# Side-chain swaps in a nanobody modelled against a DUF3764 protein

Target, a DUF3764 domain-containing protein from Rhodobacterales: MKTQVMTFNISNTFEEWVESFDSHRELQAAAGMMPLFRGPHEDDPQKVCVVIQVEDDAKLAAFMAENEASILESGHLLHTTESNTYL

Starting nanobody: QVQLQESGGGLVQAGGSLRLSCAASGNIDFMWELGWYRQAPGKEREFVAGIGFTTTEYADSVKGRFTISRDNAKNTVYLQMNSLKPEDTAVYYCAALNFLRGEYYWGQGTQVTVSS

Predicted complex (target, then binder):
């Protein structure tokens, strides 16, 4: 079980982004992913932090590949993503 | 490990075109995005274009002029740069990003110079 802390910028409002993010909850669970936190930076609502527990790196990678278009449509600017993994 | 080698830079007149290539070697099966960044003298490195599994991203300053593409059989990413302007002058870097694993790889850079 690993915990990932991700930060990234979004091109949509936080409200639009979070609606899309939350809509993936069942797909995330099927991929062994459990979000622990999602929220905007206190000074910049276009900067988002996600903390997510991940059972398996291969399942996470497959989830991201299968949902890339919807993630980008949610406003997630893929090139801005930073990630750190904790045990 | 992933290694990236850029090619195709050079000197071109304003309004002209160049095509950059980035050959990747090593295991890129789990690379989320491959892309191009650039750095002009005295400026910070900035994003230009990125290509993921099914999507592309462009910086606003290059939309409509630059096109990123990928040949998976050759593990190569291309940046077609049209309607070049003097402000496009920079060292262009290829980048490979697996943000899910925190793995980032950079090429050595290729110089693009656009004369007025």
């Amino acid at each position: 079980m690993k915990t990932q802390v991700m930060t990234f910028n979004i091109s949509n409002t936080f409200e639009e982004w979070v609606e899309s993010f939350d809509s993936h909850r069942e797909l995330q669970a099927a991929a062994g992913m459990m979000p622990l936190f999602r929220g905007p930076h206190e000074d910049d609502p276009q900067k988002v932090c996600v903390v997510i527990q991940v059972e398996d790196d291969a399942k996470l990678a497959a989830f991201m590949a299968e949902n890339e278009a919807s993630i980008l449509e949610s406003g997630h600017l893929l090139h801005t993503t930073e990630s750190n993994t904790y045990l | 490990q992933v290694q990236l080698q850029e090619s195709g830079g050079g000197l071109v007149q304003a309004g002209g075109s160049l095509r950059l290539s980035c050959a990747a070697s090593g295991n890129i099966d789990f690379m989320w995005e491959l892309g191009w960044y650039r750095q002009a003298p005295g400026k910070e490195r900035e994003f230009v274009a990125g290509i993921g599994f099914t999507t592309t991203e462009y910086a606003d300053s290059v939309k409509g002029r630059f096109t990123i593409s990928r040949d998976n059989a050759k593990n190569t990413v291309y940046l077609q740069m049209n309607s070049l302007k003097p402000e496009d002058t920079a060292v262009y870097y290829c980048a490979a990003l697996n943000f899910l694993r925190g793995e980032y790889y950079w090429g050595q850079g290729t110089q693009v110079t656009v004369s007025s």

The site spanned the target's helical residues from D57 to L72, the stretch from L77 to T81, and strand residues including Q4 and S83. At the start, the binder's CDR2 gathered around target E68 and reached L72, L78 and H79. CDR1 met M64, L78 and H79, while CDR3 covered L60, A61, M64 and T81 and made backbone hydrogen bonds to Q4 and S83. Numbering runs sequentially along each chain and follows no antibody scheme.

None of these binders was made or assayed, and all structures and binding effects were computed.

## Round 1: F53->E

Binding was modelled for F53->E in CDR2, and the swap hurt it. The phenylalanine had rested against target A65 and E68, whereas glutamate kept only the backbone hydrogen bond to E68. Binder E33 also lost its bond to the target's H79 backbone. Trading a ring on the helix for a negative charge near E68 was a plausible cause. The starting design was kept.

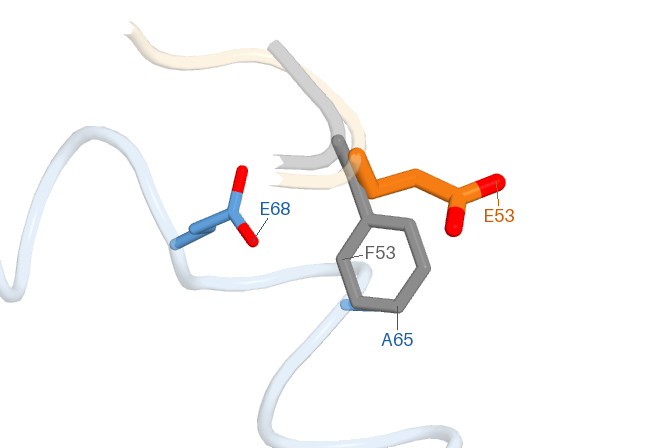
Binder F53->E beside target A65 and E68, with the old side chain gray, the new one orange and target residues blue. Throughout, dashed lines are the polar contacts of just the one model drawn; only those that persist from model to model count as bonds in the text.

## Round 2: F53->W

For F53->W, predicted binding stayed about level. Tryptophan also gave up the side-chain contacts with target A65 and E68, but it brought no charge, and binder M31, E33 and L97 found new contacts that may have compensated. F53 stayed.

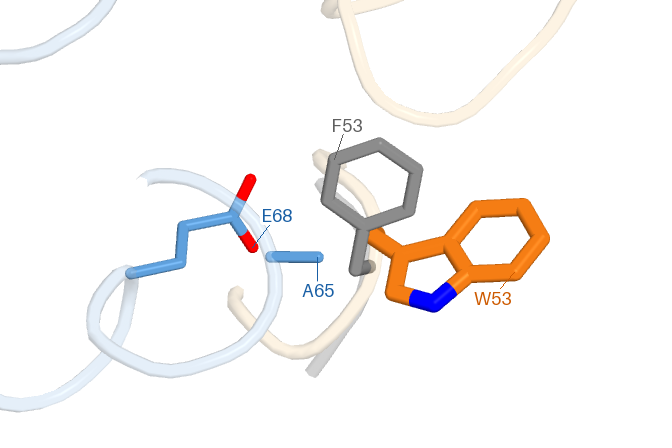
Binder F53->W with target A65 and E68.

## Round 3: T56->W

Applied to the starting design, T56->W in CDR2 was predicted to disfavor binding. Threonine and tryptophan each only grazed target L72, so the contacts did not explain the loss. The swap was dropped.

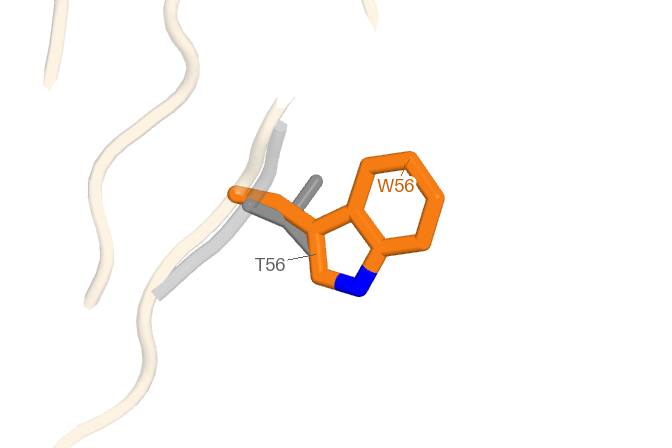
Binder T56->W, with no target residue near enough to draw.

## Round 4: Y104->R

Relative to the starting design, Y104->R in CDR3 made the predicted interaction stronger. Tyrosine had hardly reached target T81, but arginine hydrogen-bonded to the backbone of both H79 and T81. Its long side chain ends in several donors, which likely suited the backbone carbonyls there. Binder W32 also gained a hydrogen bond to target E68 and contact with T81. This became the best design so far.

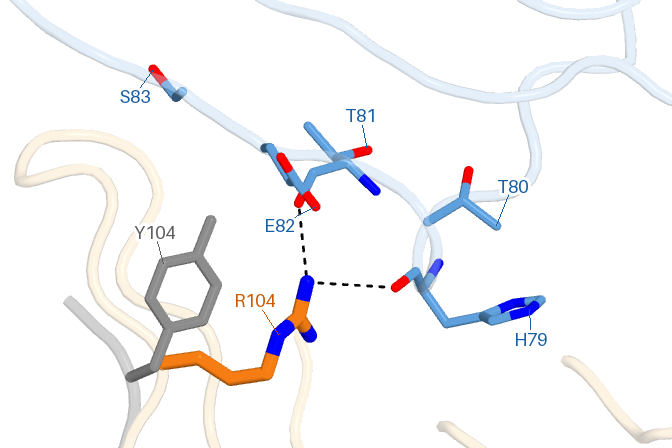
Binder Y104->R with target H79, T80, T81, E82 and S83.

## Round 5: E57->R

Binding was modelled for E57->R in CDR2, which hurt it severely. The glutamate had lain against target L72 and L78 and hydrogen-bonded to the L78 and H79 backbone and the H79 side chain. With arginine, the complex could not be placed reliably, so its contacts were unknown. A bulky donor probably could not replace a carboxylate accepting bonds from backbone amides. E57 was retained.

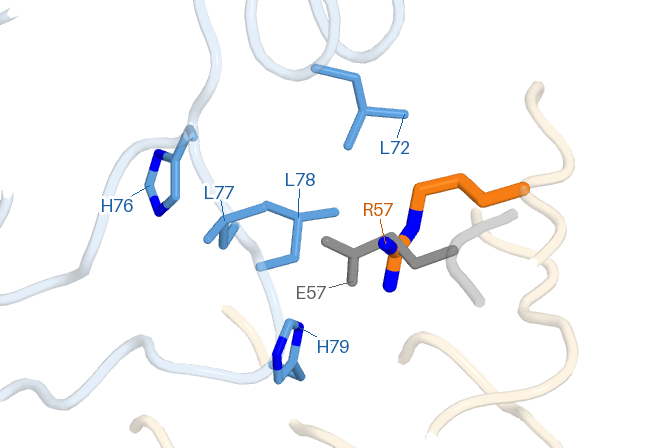
Binder E57->R with target L72, H76, L77, L78 and H79.

## Round 6: G102->H

With G102->H in CDR3, predicted binding moved neither up nor down. Glycine had only brushed target S83, whereas histidine formed a backbone-to-backbone hydrogen bond with it and touched N84. Elsewhere, binder F30, M31 and L97 gained contacts while W32 lost its hold on target M64, E68 and L78. These changes may have cancelled, and the swap was not kept.

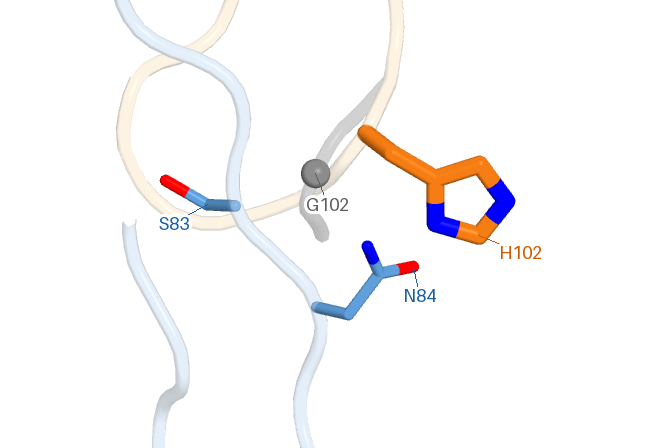
Binder G102->H with target S83 and N84.

## Round 7: F30->W

Applied to the best design so far, F30->W in CDR1 was computed to be binding-neutral. Phenylalanine had touched target A61, but the larger ring found no stable partner. Binder W32 lost contacts too, while F99 gained one with target T81. The A61 contact appeared dispensable, though nothing favored replacing F30.

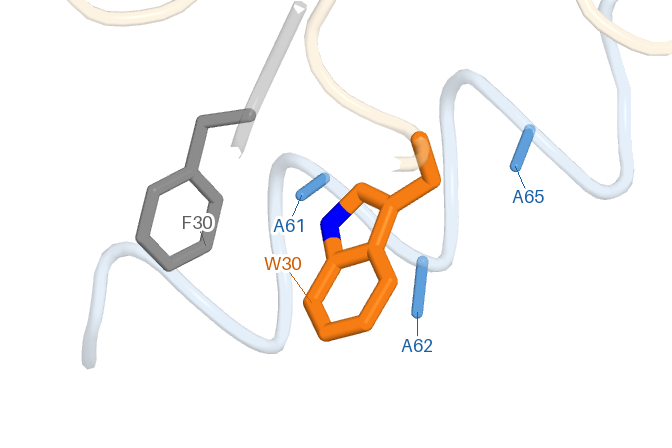
Binder F30->W with target A61, A62 and A65, the old binder laid onto the new pose.

## Round 8: E57->L

Relative to the best design so far, E57->L made the predicted interaction much weaker. Leucine touched target H79 but lost all of the glutamate's hydrogen bonds, along with its contacts to L72 and L78. Binder E33 also let go of the H79 backbone. Together with the arginine result, this suggested that the position needed a hydrogen-bond acceptor, which neither replacement supplied. E57 stayed.

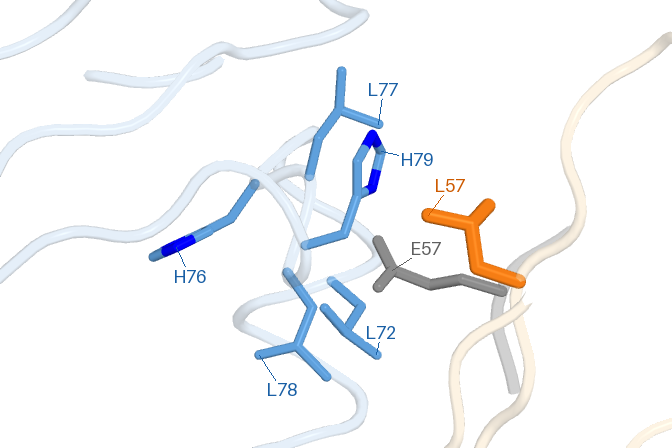
Binder E57->L with target L72, H76, L77, L78 and H79.

## Round 9: R104->D

Binding was computed for R104->D, and the swap impaired it. The arginine's bonds to the target's H79 and T81 backbone disappeared, aspartate made no lasting contact, and binder W32 lost its bond to target E68. A short acid can neither reach as far nor donate to carbonyls, which supported the reading of round 4. R104 was kept.

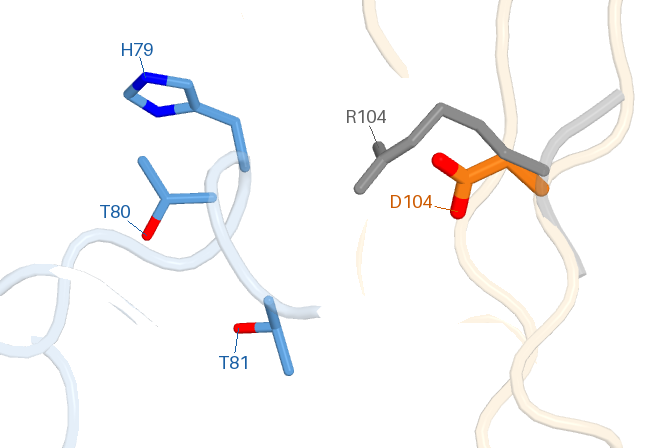
Binder R104->D with target H79, T80 and T81.

## Round 10: F30->H

For F30->H, the predicted trend in binding was flat. Histidine only skimmed target A61, where phenylalanine had made fuller contact, and binder R104 gained a salt bridge to target E82. As with tryptophan, loosening the A61 contact seemed to cost little. The swap was not carried forward.

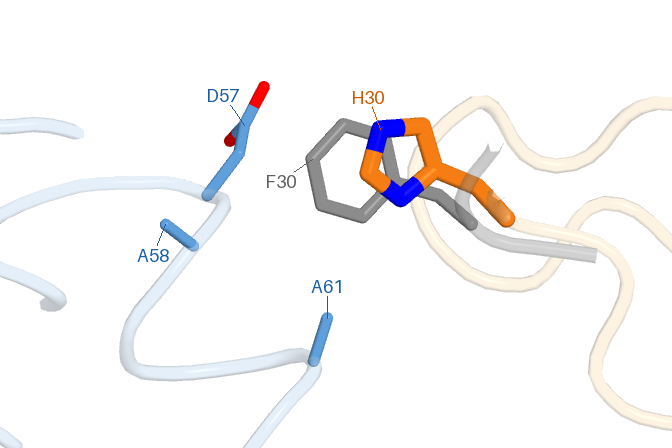
Binder F30->H with target D57, A58 and A61.

## Round 11: F99->L

Applied to the best design so far, F99->L in CDR3 was predicted to favor binding. Phenylalanine had sat against target L60 and M64. Leucine kept both, added A61 and made a backbone hydrogen bond to Q4. The smaller, branched side chain may have fitted this nonpolar patch more closely. Nearby, binder F53 shifted its side-chain contact from target E68 to M64, and binder E57 settled against H79. The design with Y104->R/F99->L became the best so far.

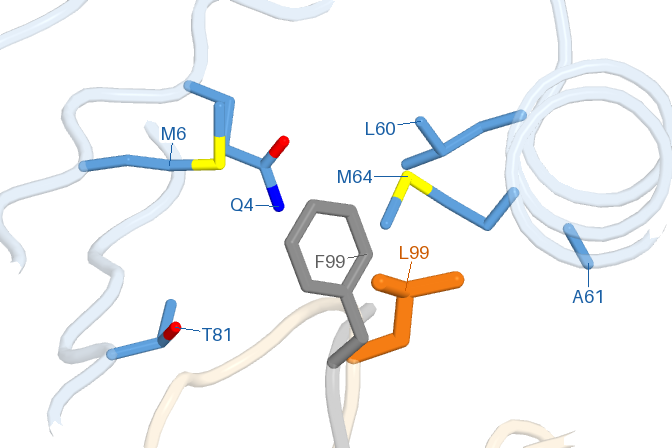
Binder F99->L with target Q4, M6, L60, A61, M64 and T81.

## Round 12: F53->E

Relative to the new best design, F53->E made the predicted interaction weaker. The ring had been lying on target M64 and A65, and glutamate preserved only the backbone bond to E68. Binder W32 lost its bond to E68, and binder L99 its contact with A61. As in round 1, an acid seemed a poor substitute for a ring engaged with the helix, and F53 remained.

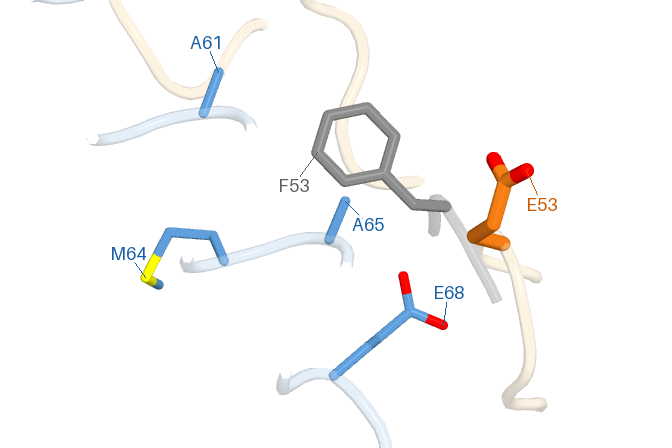
Binder F53->E with target A61, M64, A65 and E68.

## Round 13: G52->A

Binding was modelled for G52->A in CDR2, which neither helped nor hurt. Glycine had marginal contact with target E68, and alanine added an equally faint one with L78. CDR1 rearranged, with binder F30 and M31 gaining contacts on target A61, M64 and A65 as W32 withdrew from M64, E68 and L78. That exchange was apparently even, and G52 was kept.

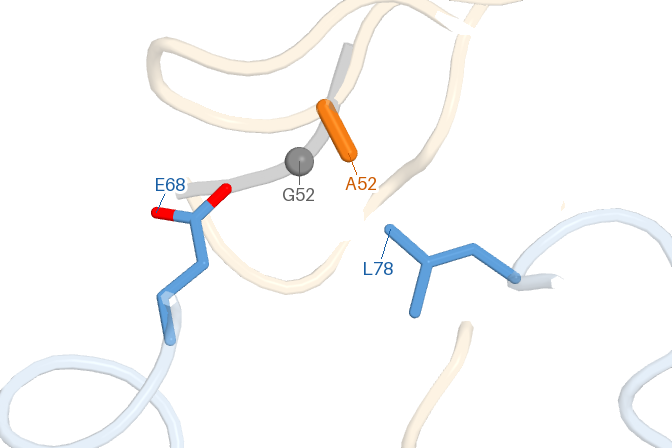
Binder G52->A with target E68 and L78.

## Round 14: E33->I

With E33->I in CDR1, predicted binding went up. Glutamate had touched target L78 and H79 and hydrogen-bonded to the H79 backbone, while isoleucine touched only L78. Binder F30, M31 and W32 shifted as they had in the neutral round 13, so that movement alone was an unlikely explanation. More plausibly, a nonpolar neighbor suited L78 better than a charge did, even at the cost of a hydrogen bond. Y104->R/F99->L/E33->I became the best design so far.

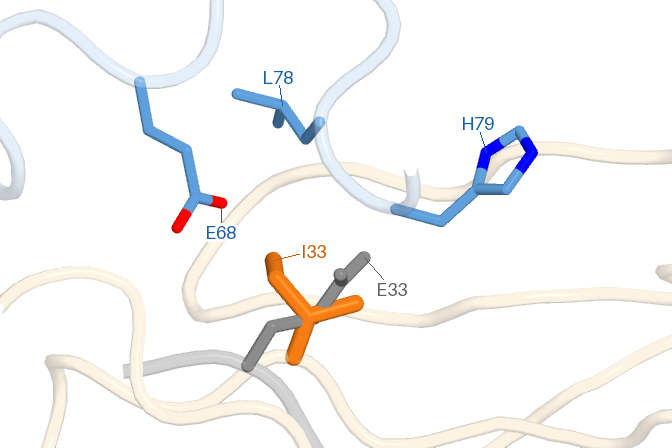
Binder E33->I with target E68, L78 and H79.

## Round 15: G52->A

Applied to the design carrying I33, G52->A was predicted to disfavor binding strongly. Alanine again only grazed target E68 and L78. This time, however, binder T55 lost its backbone bond to E68 and its contact with A69, and binder E57 came away from L72. The background differed from round 13 only at position 33, so isoleucine may have left no room for the added methyl group without displacing CDR2. G52 stayed.

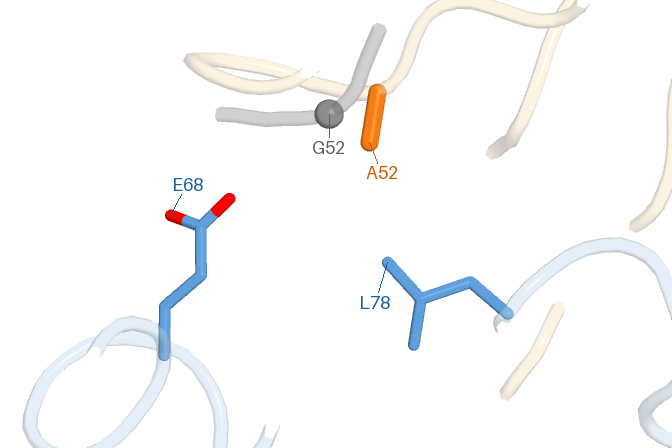
Binder G52->A with target E68 and L78.

## Round 16: W32->L

Relative to the best design so far, W32->L in CDR1 made the predicted interaction neither stronger nor weaker. The tryptophan had already left the interface, and leucine made no persistent contact either, which probably explained the indifference. Binder L100 lost contact with target D57 at no evident cost. The swap was not adopted.

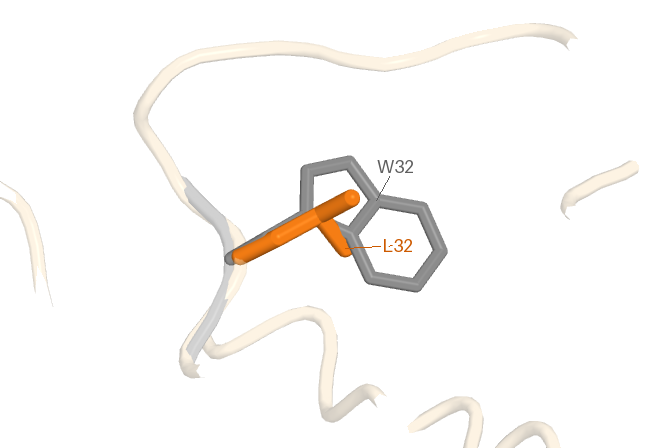
Binder W32->L, with no target residue near enough to draw.

## Round 17: F53->E

Binding was computed for F53->E on the I33 background, where it neither helped nor hurt. By then F53 held target E68 only through its backbone, and glutamate did the same. The penalty in rounds 1 and 12 therefore seemed to apply only when the acid displaced a ring resting on the helix. F53 was left in place.

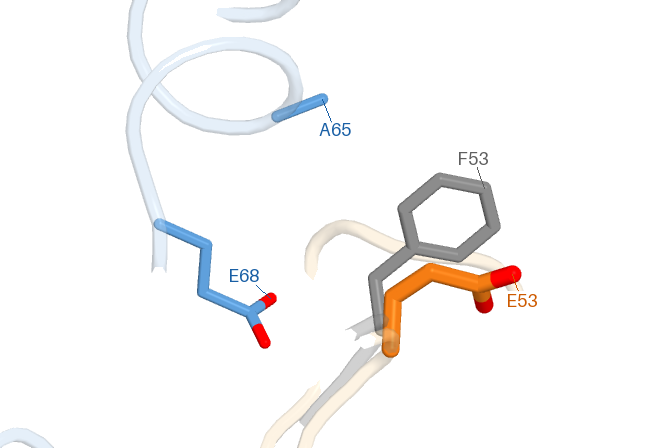
Binder F53->E with target A65 and E68.

## Round 18: T56->L

For T56->L, predicted binding held roughly steady. Leucine, like threonine, lay at the fringe of target L72. The position thus tolerated a moderate side chain here, though it had not accepted tryptophan earlier, and the contacts gave no reason for the difference. T56 was kept.

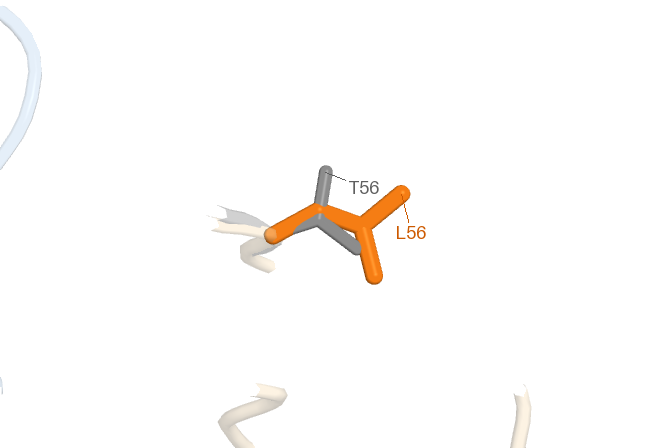
Binder T56->L, with no target residue near enough to draw.

## Round 19: T55->S

Applied to the best design so far, T55->S in CDR2 was predicted to disfavor binding. Serine preserved the backbone and side-chain hydrogen bonds to target E68 and the contacts with E68 and L72, but lost A69. Threonine's methyl group probably mattered by filling space against the helix. The swap was dropped.

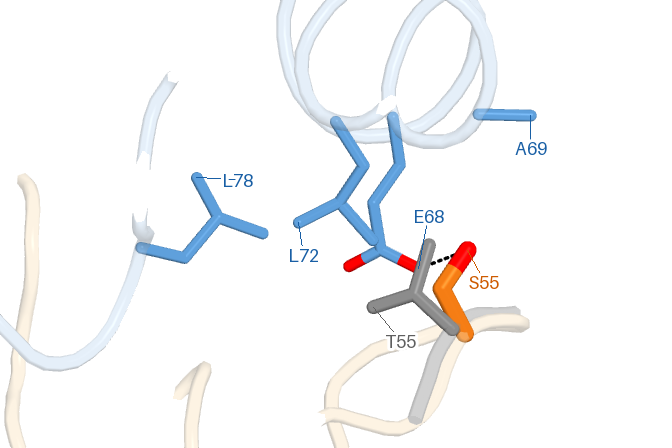
Binder T55->S with target E68, A69, L72 and L78.

## Final design: E33->I/F99->L/Y104->R

The best design overall came from round 14. Its predicted binding was far better than that of the start, and its interface was modelled with confidence.

Final nanobody: QVQLQESGGGLVQAGGSLRLSCAASGNIDFMWILGWYRQAPGKEREFVAGIGFTTTEYADSVKGRFTISRDNAKNTVYLQMNSLKPEDTAVYYCAALNLLRGERYWGQGTQVTVSS

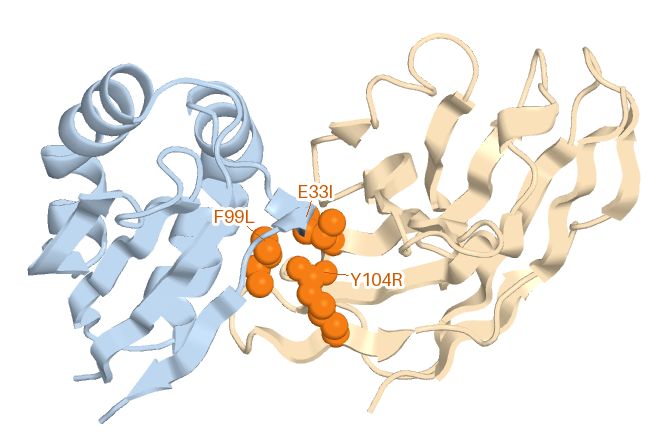
The final complex, with the target pale blue, the binder pale orange and the side chains that differ from the start shown as orange spheres.

## What the predictions favored against this target

The predictions favored a binder that satisfied the target's backbone from L78 to T81 with the right polar groups. Binder position 57 needed an acceptor, supplied by glutamate, for L78 and H79. Position 104 did best with a long donor, arginine, for H79 and T81. Target E68 was held by the backbone of binder residues 53 to 55 and the hydroxyls of T54 and T55, with threonine preferred to serine at 55.

Aliphatic side chains were favored on the nonpolar surfaces: isoleucine at binder position 33 against target L78, and leucine at 99, which finally lay against M64 and T81. Binder L99 and L100 also tied the CDR3 backbone to the target's strands, both at S83 and L100 at Q4 as well. Binder F30 and M31 covered the helix around target A61, and F47 and L97 flanked H79, although of these only position 30 was varied.

The predictions argued most strongly against arginine or leucine at binder position 57, and against alanine at 52 once I33 was present. They also disfavored aspartate at 104, tryptophan at 56, and glutamate at 53 while that side chain lay on the helix. The swaps tried at 30, 32 and 102 made little predicted difference. Because swaps at 52 and 53 changed in effect as the design changed, a result on one background was best rechecked on the next.